Side-chain replacements in an antibody against a DUF424 protein

The target was the DUF424 domain-containing protein from Nitrososphaerota: MSYWMKMHRSLTGEVVVAVCDSELLGLRLRVRDGYEVSVSPDFYMGRVVDWEGVKRAMEGATIINLLGNDVVSRAISEGLVCESACIEVGGIKHVQLFR

The starting Fv, with heavy (HC) and light (LC) chains each numbered sequentially, was: VH: EVQLVESGGGLVQPGGSLRLSCAASGFIFSIYAMHWVRQAPGKGLEWVAYIEVFDGETDYADSVKGRFTISADTSKNTAYLQMNSLRAEDTAVYYCSRSLFFIPLLGASDYWGQGTLVTVSS VL: DIQMTQSPSSLSASVGDRVTITCRASQAIGNFLAWYQQKPGKAPKLLIYAADKLQSGVPSRFSGSGSGTDFTLTISSLQPEDFATYYCQSAIGGATFGQGTKVEIK

Structure prediction before any mutation:
């Protein structure tokens, strides 16, 4: 499986790793009637990586943002993310972790 | 160190206009949402507006829709609130705050400015 | 808009008391609920996000629970610095605040 991943770095040391399942990019997800959120390319579209690339990037992150049933389920199955920390947005799993 | 500094508050007549600024530093401005939240004297908090800085998506409370405009300038790391057709009930301390962008991003604000007072009075 | 209703609007308590504040959303908001503390003349401070997650630097005597429409903030043993006003907030969409709960010294 492949993912879109973008790293955001600040001068003060914040490292945000944003990852989404590749098919989600550019979609609008319905949270409820009349309310949508965007899977923004500006936030997620850096480079295409595999799961090992995601894991490597997460090791250096201060904030980790995962969006997608595939990437989140993979992170749960490997014990990197607690299922109780996850939410759903329009049927799509999402988690954000602060370190 | 994350800092948010509001400015531009003051005394204005009903029907007037005012522009508030929120200068941000110490974080990656373009990946956050910025909020304006106001508090009338002796009253509770009222959310006013947000902007997702990276893509420009905005929303407004019904009480200000059509009169207020939120914007952001990433070259200056600054969010703005343009307030038009001001009314006495808009009198409040206006805070800016940030929330981390993600889906859904909206609401939980981990850093707040000190606030700037807007008084709408004849 | 989602309406958030807090209860009680105020309470009096002594240091060491267990304090419970409730918040009800007019429609289901999942766990997208935040709690803030505000002292006079100061900006709000985030205590709890995602209904039950403690913000960094917040004492462990604070806890949150609930999901859907009914949420609770608990202070397990009230300290002198906890006398303040507390707000819940829907953390989705046009984020709305509850009307606040003032916690006063008895």
């Amino acid at each position: 499986m492949s993912y879109w991943m973008k790293m955001h770095r600040s001068l003060t040391g914040e490292v945000v790793v944003a990852v989404c399942d590749s098919e989600l990019l550019g979609l609008r997800l319905r949270v409820r009637d009349g309310y949508e959120v965007s899977v923004s390319p500006d936030f997620y579209m850096g480079r295409v990586v595999d799961w090992e690339g995601v894991k490597r990037a997460m090791e250096g992150a201060t904030i980790i943002n995962l969006l997608g049933n595939d990437v989140v389920s993979r992170a749960i199955s490997e014990g990197l993310v607690c299922e109780s920390a996850c939410i759903e947005v329009g049927g799509i799993k999402h988690v954000q972790l602060f370190r | 160190e994350v800092q948010l500094v509001e400015s531009g508050g003051g005394l204005v007549q009903p029907g007037g206009s005012l522009r508030l600024s929120c200068a941000a530093s110490g974080f990656i401005f373009s990946i956050y949402a910025m909020h304006w939240v106001r508090q009338a004297p002796g009253k509770g908090l009222e959310w006013v507006a947000y902007i997702e800085v990276f893509d420009g998506e905005t929303d407004y409370a019904d009480s200000v829709k059509g009169r207020f405009t939120i914007s952001a300038d990433t070259s200056k790391n600054t969010a703005y609130l343009q307030m038009n057709s001001l009314r006495a009930e808009d009198t409040a301390v206006y805070y800016c705050s940030r929330s981390l962008f993600f889906i859904p991003l909206l609401g939980a604000s981990d850093y707040w400015g000190q606030g700037t007072l807007v008084t709408v009075s004849s | 808009d989602i309406q958030m209703t807090q209860s009680p609007s105020s309470l009096s308590a002594s240091v060491g008391d267990r304090v419970t504040i409730t918040c009800r959303a007019s429609q289901a908001i999942g766990n997208f609920l935040a709690w803030y503390q505000q002292k006079p003349g100061k900006a709000p401070k985030l205590l709890i996000y995602a209904a039950d997650k403690l913000q960094s630097g917040v004492p462990s005597r604070f806890s949150g629970s609930g999901s859907g429409t009914d949420f609770t903030l608990t202070i397990s043993s009230l300290q002198p610095e906890d006398f303040a006003t507390y707000y819940c907030q829907s953390a989705i969409g046009g984020a709305t605040f509850g009307q606040g709960t003032k916690v006063e010294i008895k």

All structures, and all verdicts on whether binding rose, fell or held, came from computation rather than measurement.

The first step was HC I28W/Y32F/F54G. In CDR-H1, HC I28 lay against target H8, R9 and S10, and HC Y32 hydrogen-bonded to target E14, while HC F54 in CDR-H2 rested on target S40. The variant underperformed the starting design in silico and could not be placed reliably. Phenylalanine lacks the hydroxyl that tyrosine can offer a carboxylate, and tryptophan may have been too bulky, but the effects could not be separated.

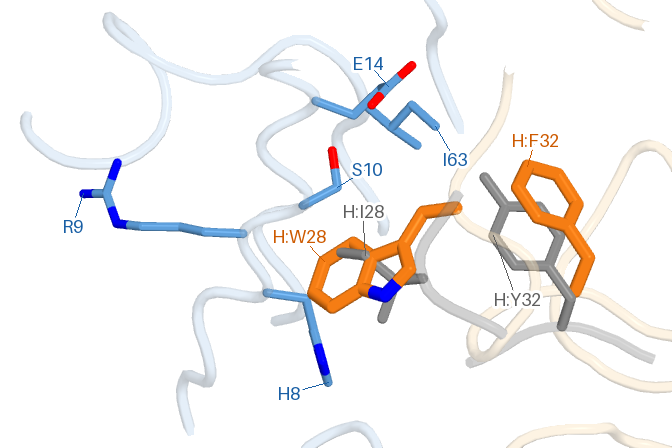
HC I28W/Y32F near target H8, R9, S10 and E14, with old side chains gray, new ones orange and target residues blue. These views use one predicted model apiece and draw its polar contacts as dashes; the text goes by what most predictions agree on, which may be fewer bonds.

Next came HC E57S/R98Y/L100V. HC E57 had no consistent contact, HC R98 grazed target E14, and HC L100 in CDR-H3 leaned on target F98. This was a poorer predicted binder, with no dependable pose. The shorter valine may have fallen short of the aromatic ring, and losing arginine removed a positive charge near the glutamate.

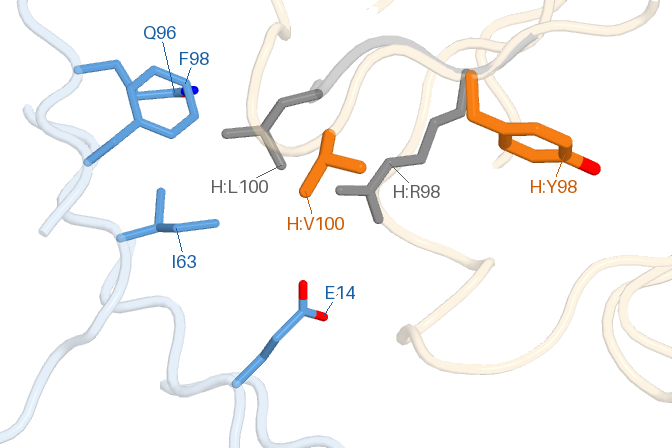
HC R98Y/L100V, laid onto the earlier design's pose, near target E14, Q96 and F98.

HC F27L/L100F with LC F32V altered a marginal contact with target E14, the leucine on target F98, and a CDR-L1 ring lying against target I87, respectively. The set was computed to be unfavorable. Its binding mode was uncertain, leaving the cause open, though both shrinking and enlarging HC L100 had now featured in losing combinations.

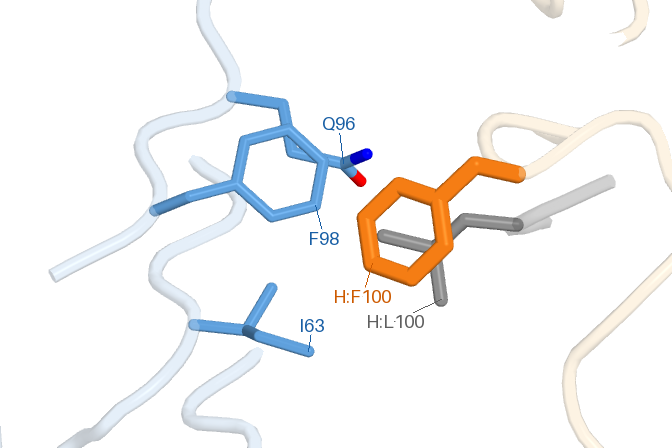
HC L100F beside target I63, Q96 and F98.

HC I103L was tried alone, at a CDR-H3 position that touched target V37 and V89. It outperformed the starting design in silico and became the working design. The leucine kept target V37 but no longer reached V89, so the contacts did not explain the gain. Moving the branch point away from the backbone may have let the side chain sit more comfortably on this hydrophobic strand surface.

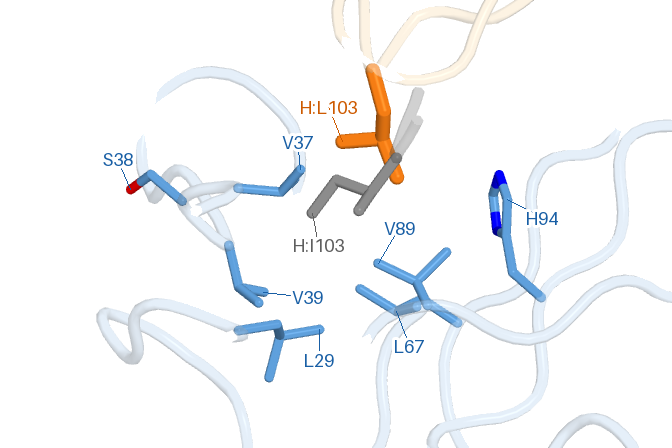
HC I103L among target V37, L67, V89 and H94.

The following step combined HC R98Y/L103M/L106V with LC I92L. HC R98 had no stable partner, HC L103 and L106 covered target V37 and V89 respectively, and LC I92 in CDR-L3 met target V31 and R32. The result was expected to be a much weaker binder than the working design. No trustworthy complex emerged; reshaping both leucines at once may have spoiled their hydrophobic fit.

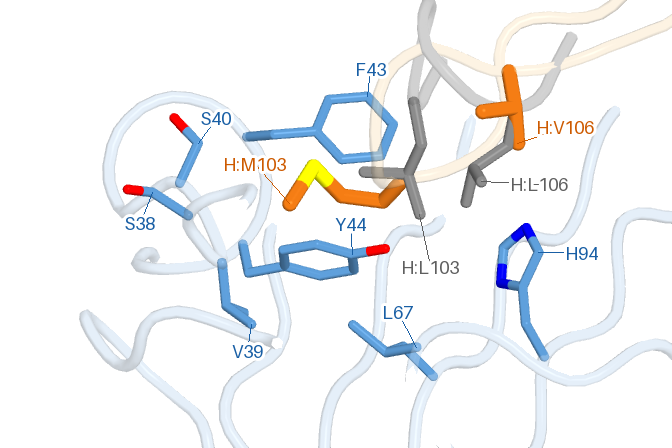
HC L103M/L106V with target F43, Y44, L67 and H94.

HC I28Q/F101Q came with LC G93Y. HC I28 spanned target H8, R9, S10 and E14, with a backbone hydrogen bond to E14; HC F101 lay on target Q96, and LC G93 skimmed target Y35. The variant underperformed in silico. HC Q28 retained only target S10, HC Q101 touched target Q96 and F98, and LC Y93 reached target V31. The pose shifted, bringing gains such as a salt bridge from HC E57 to target R28, but HC I31 left target V16 and F43, and LC Q27 lost its bond to target R32. The loosened CDR-H1 probably outweighed the gains.

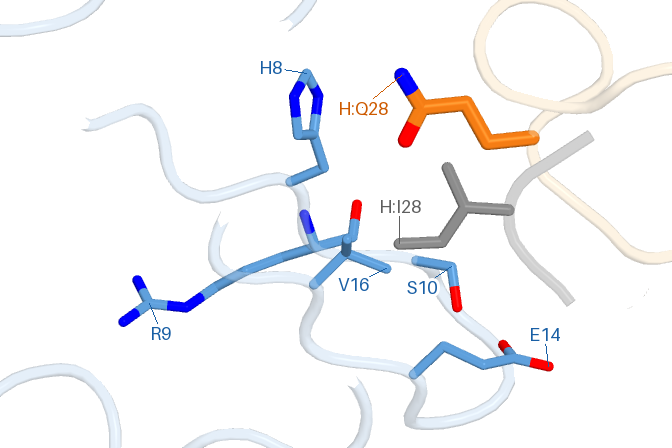
HC I28Q near target H8, R9, S10, E14 and V16.

HC I28H/F101S revisited those two heavy-chain sites, alongside LC K53I in CDR-L2, where the lysine hydrogen-bonded to the backbone of target S84 and touched A85. This was computed to be unfavorable, and the pose was unresolved. Isoleucine cannot donate a side-chain hydrogen bond, and both heavy-chain replacements traded nonpolar surface for polar groups; either might have mattered.

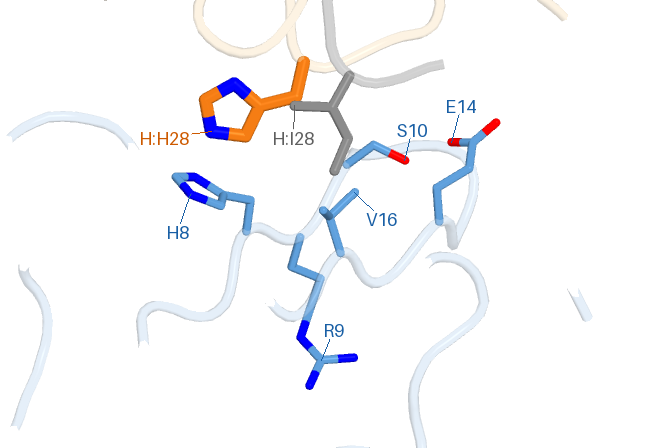
HC I28H near target H8, R9, S10 and E14.

Then came HC I31Q/F101S/L106F with LC A50V. HC I31 nestled against target H8, V16 and F43, HC F101 against target Q96 and HC L106 against target V89, while LC A50 just brushed target I87. A far poorer predicted binder resulted, without a credible pose. Putting a polar amide against valine and phenylalanine was one plausible cost.

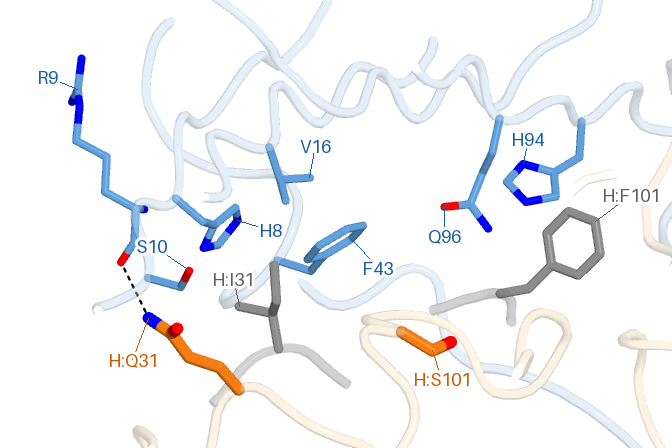
HC I31Q/F101S with target H8, V16, F43, H94 and Q96.

HC F27E/D55K with LC G93S changed residues that only glanced off target E14, D42 and Y35, in that order. The combination was computed to be strongly unfavorable and gave no reliable placement. Such faint contacts explained little, although the new glutamate may have repelled target E14 or deprived CDR-H1 of a supporting ring.

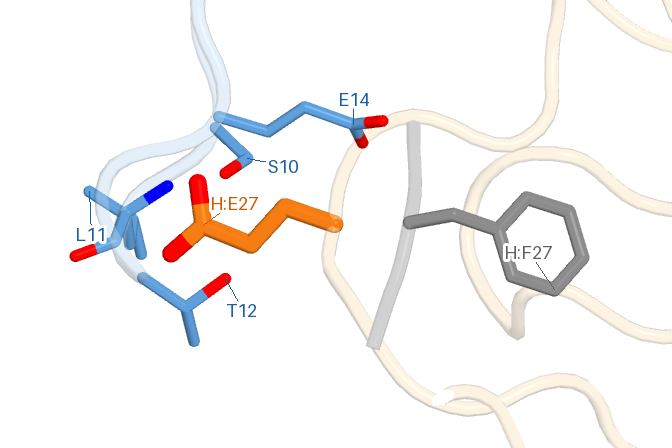
HC F27E, laid onto the earlier design's pose, near target S10, T12 and E14.

In HC D55E/F102L with LC G94A, the aspartate lay at the fringe of target D42 and the glycine at the fringe of target Y35, whereas HC F102 sat among target V16, F43, I63, N65 and Q96. This variant was expected to be a stronger binder and was carried forward. HC L102 kept target F43 and Q96 and made a backbone hydrogen bond to Q96. HC E55 reached and hydrogen-bonded to target S40, despite the like charge of D42 nearby, and LC A94 had no lasting contact. The smaller leucine may have let the loop's backbone settle against the strand, though the longer glutamate could also have helped.

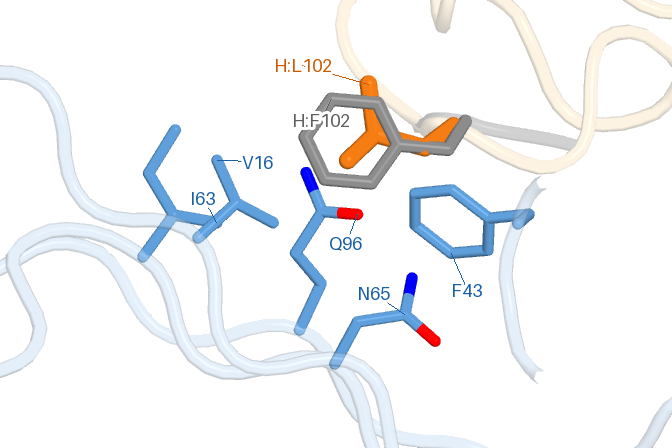
HC F102L among target V16, F43, I63, N65 and Q96.

HC F27Y/F101M/L105Y was paired with LC F32Y. HC F27 grazed target E14, HC F101 covered target H94 and Q96, HC L105 lay across target Y35 and V37, and LC F32 met target V31. The set underperformed the new working design in silico. HC Y27 stayed marginal, HC M101 kept only target Q96, and HC Y105 moved to target V89. LC Y32 bonded to the backbone of target E88, and HC F54 gained target F43, but these apparently did not repay the disturbed packing.

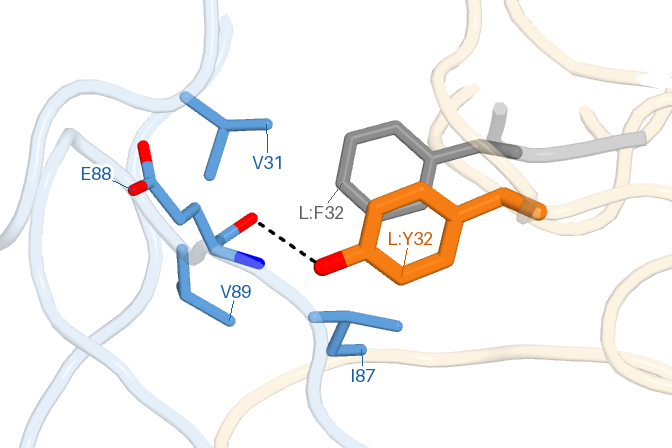
LC F32Y beside target V31, I87, E88 and V89.

HC F27Y/I28R/L105I with LC A50G followed. HC I28 held target H8, R9 and S10 and bonded through its backbone to E14, and HC L105 covered target Y35 and V37; HC F27 and LC A50 were peripheral to target E14 and I87. The variant was a poorer predicted binder. HC R28 only skimmed its patch, the other new residues made no consistent contact, and LC I92 lost target Y35. A long cationic side chain probably suited the surface around target R9 poorly.

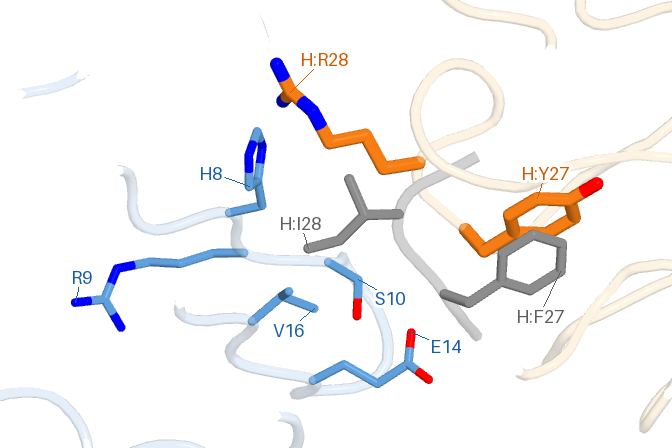
HC F27Y/I28R near target H8, R9, S10 and E14.

HC I28V/F54S/E57K with LC I92L changed that same CDR-H1 isoleucine, the ring on target S40, a glutamate without a partner, and the light-chain isoleucine on target V31 and Y35. It outperformed the working design by a wide margin in silico and took its place. HC V28 kept its predecessor's contacts and added packing on target E14, while LC L92 added target R32. HC S54 and K57 had no steady partners. Elsewhere, HC R98 formed a salt bridge with target E14, HC L105 reached target E36, and LC I2 left target R32. A closer seating of CDR-H1 was a plausible reason, but no replacement was isolated.

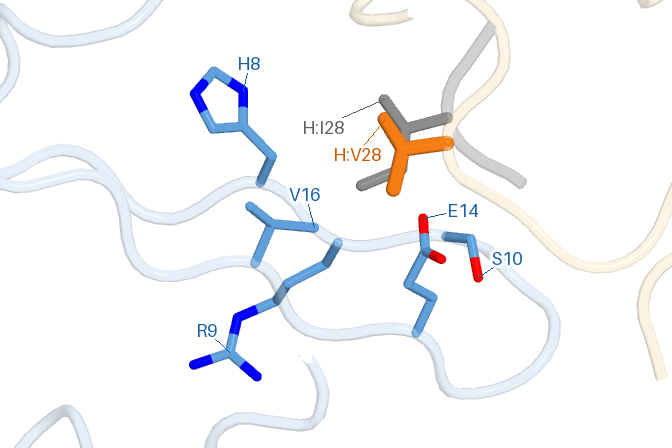
HC I28V with target H8, R9, S10, E14 and V16.

HC V28L/I31L/L102F involved the valine on target H8, R9, S10 and E14, the isoleucine on target H8, V16 and F43, and the leucine on target F43 and Q96. The variant was expected to be a far weaker binder. Both new leucines kept their positions' partners, and HC F102 added target V16 and I63 but lacked the backbone bond to Q96. The HC R98 salt bridge vanished, and target I87 lost HC F101 and LC K53 while gaining HC L106. The restored ring may have propped the loop away from the strand despite touching more of the target.

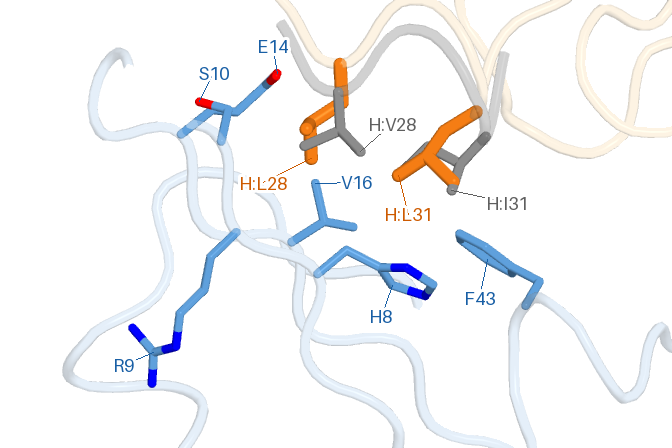
HC V28L/I31L with target H8, R9, S10, V16 and F43.

Next was HC F101I/L105G/D110G with LC G30D. HC F101 contacted target I87, H94 and Q96, and HC L105 stretched over target V31, Y35, E36 and V37. HC D110 brushed target F98, and LC G30 had no regular contact. This was computed to be favorable and became the working design. HC I101 kept only target Q96, HC G110 had no partner, LC D30 grazed target V31, and the HC R98 salt bridge was lost. However, HC G105 made a backbone hydrogen bond to target Y35, HC L103 gained target V89, and HC L106 gained target V37. Trimming CDR-H3 may have let those leucines settle deeper.

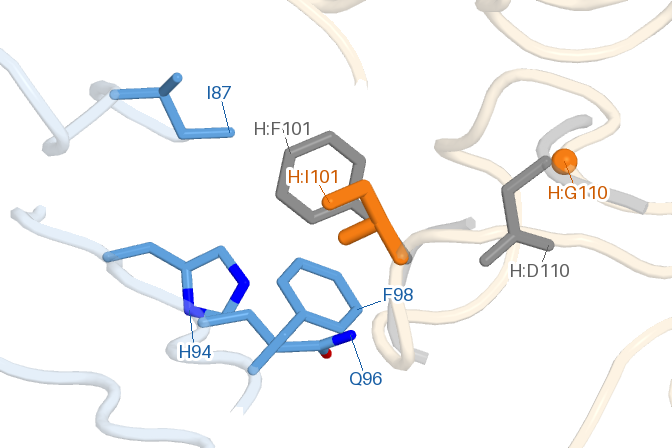
HC F101I/D110G near target I87, H94, Q96 and F98.

HC V28T, on its own, put a hydroxyl in place of a methyl that belonged to the side chain resting on target H8, R9, S10 and E14. It was a poorer predicted binder. Threonine kept the backbone bond to target E14 and added a hydrogen bond to the backbone of S10, but lost the packing. Since the two residues are nearly the same shape, this suggested that nonpolar contact was worth more here than an extra hydrogen bond.

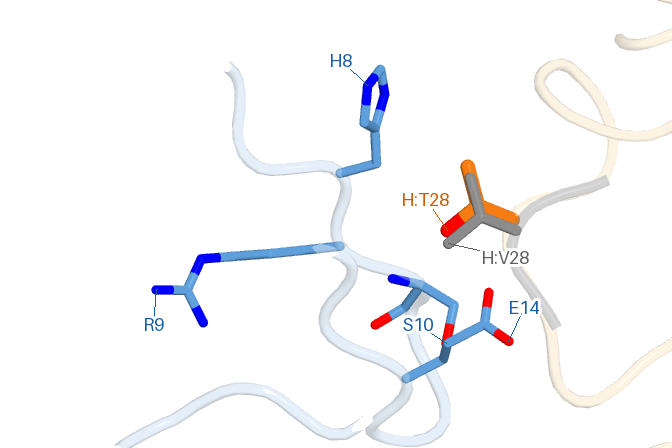
HC V28T beside target H8, R9, S10 and E14.

HC G26S/Y32R/G105Y was combined with LC Q27Y. HC G26 skimmed target T12 and E14, HC Y32 lay against and bonded to target E14, HC G105 bonded to target Y35, and LC Q27 to target R32. The variant underperformed badly in silico. HC S26 made a backbone bond to target T12, and LC Y27 rested on target R32 and bonded to Y35. But HC R32 found no stable partner, HC Y105 merely brushed target E36, HC L103 lost target V89, and HC E55 switched from target S40 to S38. Losing the grip on target E14 and crowding CDR-H3 were both likely costs.

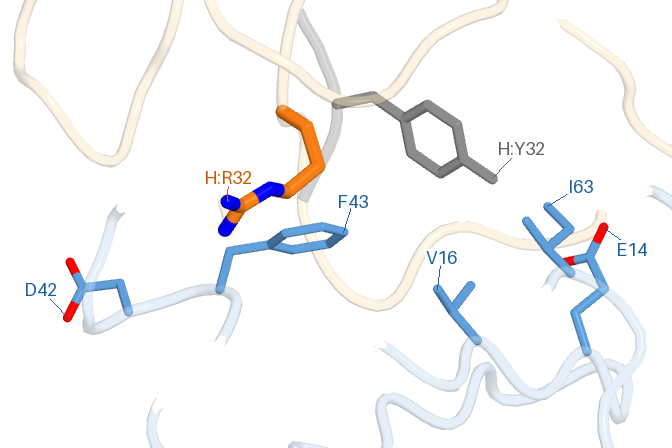
HC Y32R near target E14, V16, F43 and I63.

HC G26E/Y32R/E55Y with LC Y49W changed the same two CDR-H1 residues near target E14, the glutamate bonded to target S40, and a framework tyrosine grazing target F98. It was computed to be highly unfavorable. HC R32 did form a salt bridge with target E14, and HC Y55 kept the bond to target S40 without the charge clash. HC E26 and LC W49 stayed peripheral, and HC V28 lost target R9. The contacts did little to explain so large a drop, though arginine may have been a poor substitute for the tyrosine ring.

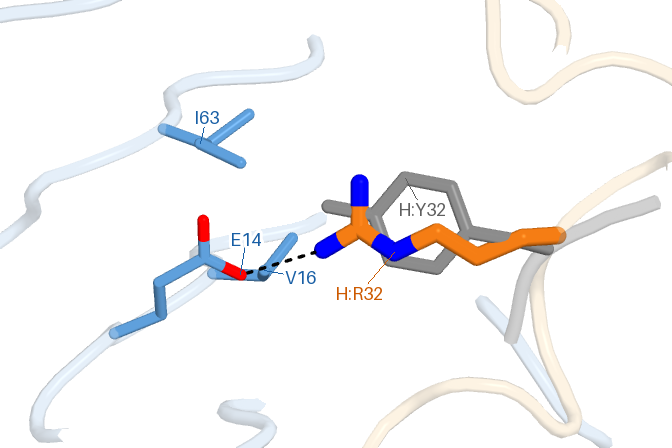
HC Y32R beside target E14, V16 and I63.

The best design overall carried HC I28V/F54S/D55E/E57K/F101I/F102L/I103L/L105G/D110G and LC G30D/I92L/G94A. It was a far better predicted binder than the start, with a confidently modelled interface: VH: EVQLVESGGGLVQPGGSLRLSCAASGFVFSIYAMHWVRQAPGKGLEWVAYIEVSEGKTDYADSVKGRFTISADTSKNTAYLQMNSLRAEDTAVYYCSRSLILLPGLGASGYWGQGTLVTVSS VL: DIQMTQSPSSLSASVGDRVTITCRASQAIDNFLAWYQQKPGKAPKLLIYAADKLQSGVPSRFSGSGSGTDFTLTISSLQPEDFATYYCQSALGAATFGQGTKVEIK

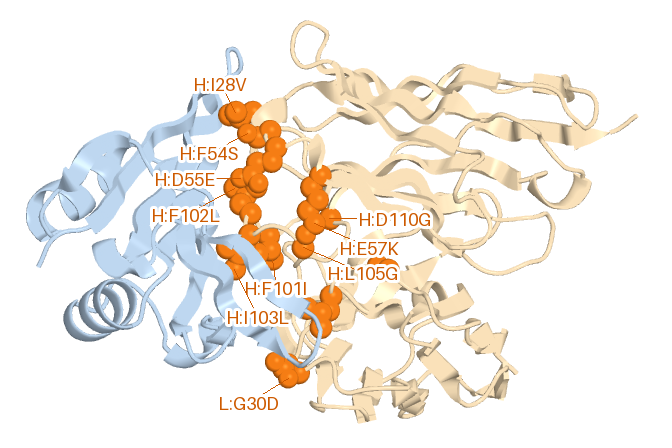
The whole final complex, with the target pale blue, the binder pale orange and side chains that differ from the start as orange spheres.

For this target, the predictions favored aliphatic CDR-H3 side chains on the strand surface: HC L100 on target F98, HC I101 on target Q96, HC L102 on target V16, F43 and Q96, HC L103 among target V37, Y44, L67, V89 and H94, and HC L106 on target V37 and V89. Backbone hydrogen bonds tied HC L100 and L102 to target Q96, and HC G105 and LC G93 to target Y35.

In CDR-H1 they favored a compact nonpolar HC V28 on target H8 through S10, HC I31 on target V16 and F43, and HC Y32 bonded to target E14. Polar contacts lined the rim, from HC S54 and E55 to target D42 and S40, and from LC Q27 and K53 to target R32 and S84. LC F32 covered target V31 and I87, and LC L92 covered target R32 and Y35.

The models argued against polar or bulky residues at HC 28, arginine at HC 32, and aromatic rings at HC 102 or 105. Only HC I103L and V28T were tested alone, so the other preferences rested on combinations. An added hydrogen bond or salt bridge often failed to improve predicted binding when nearby packing was lost.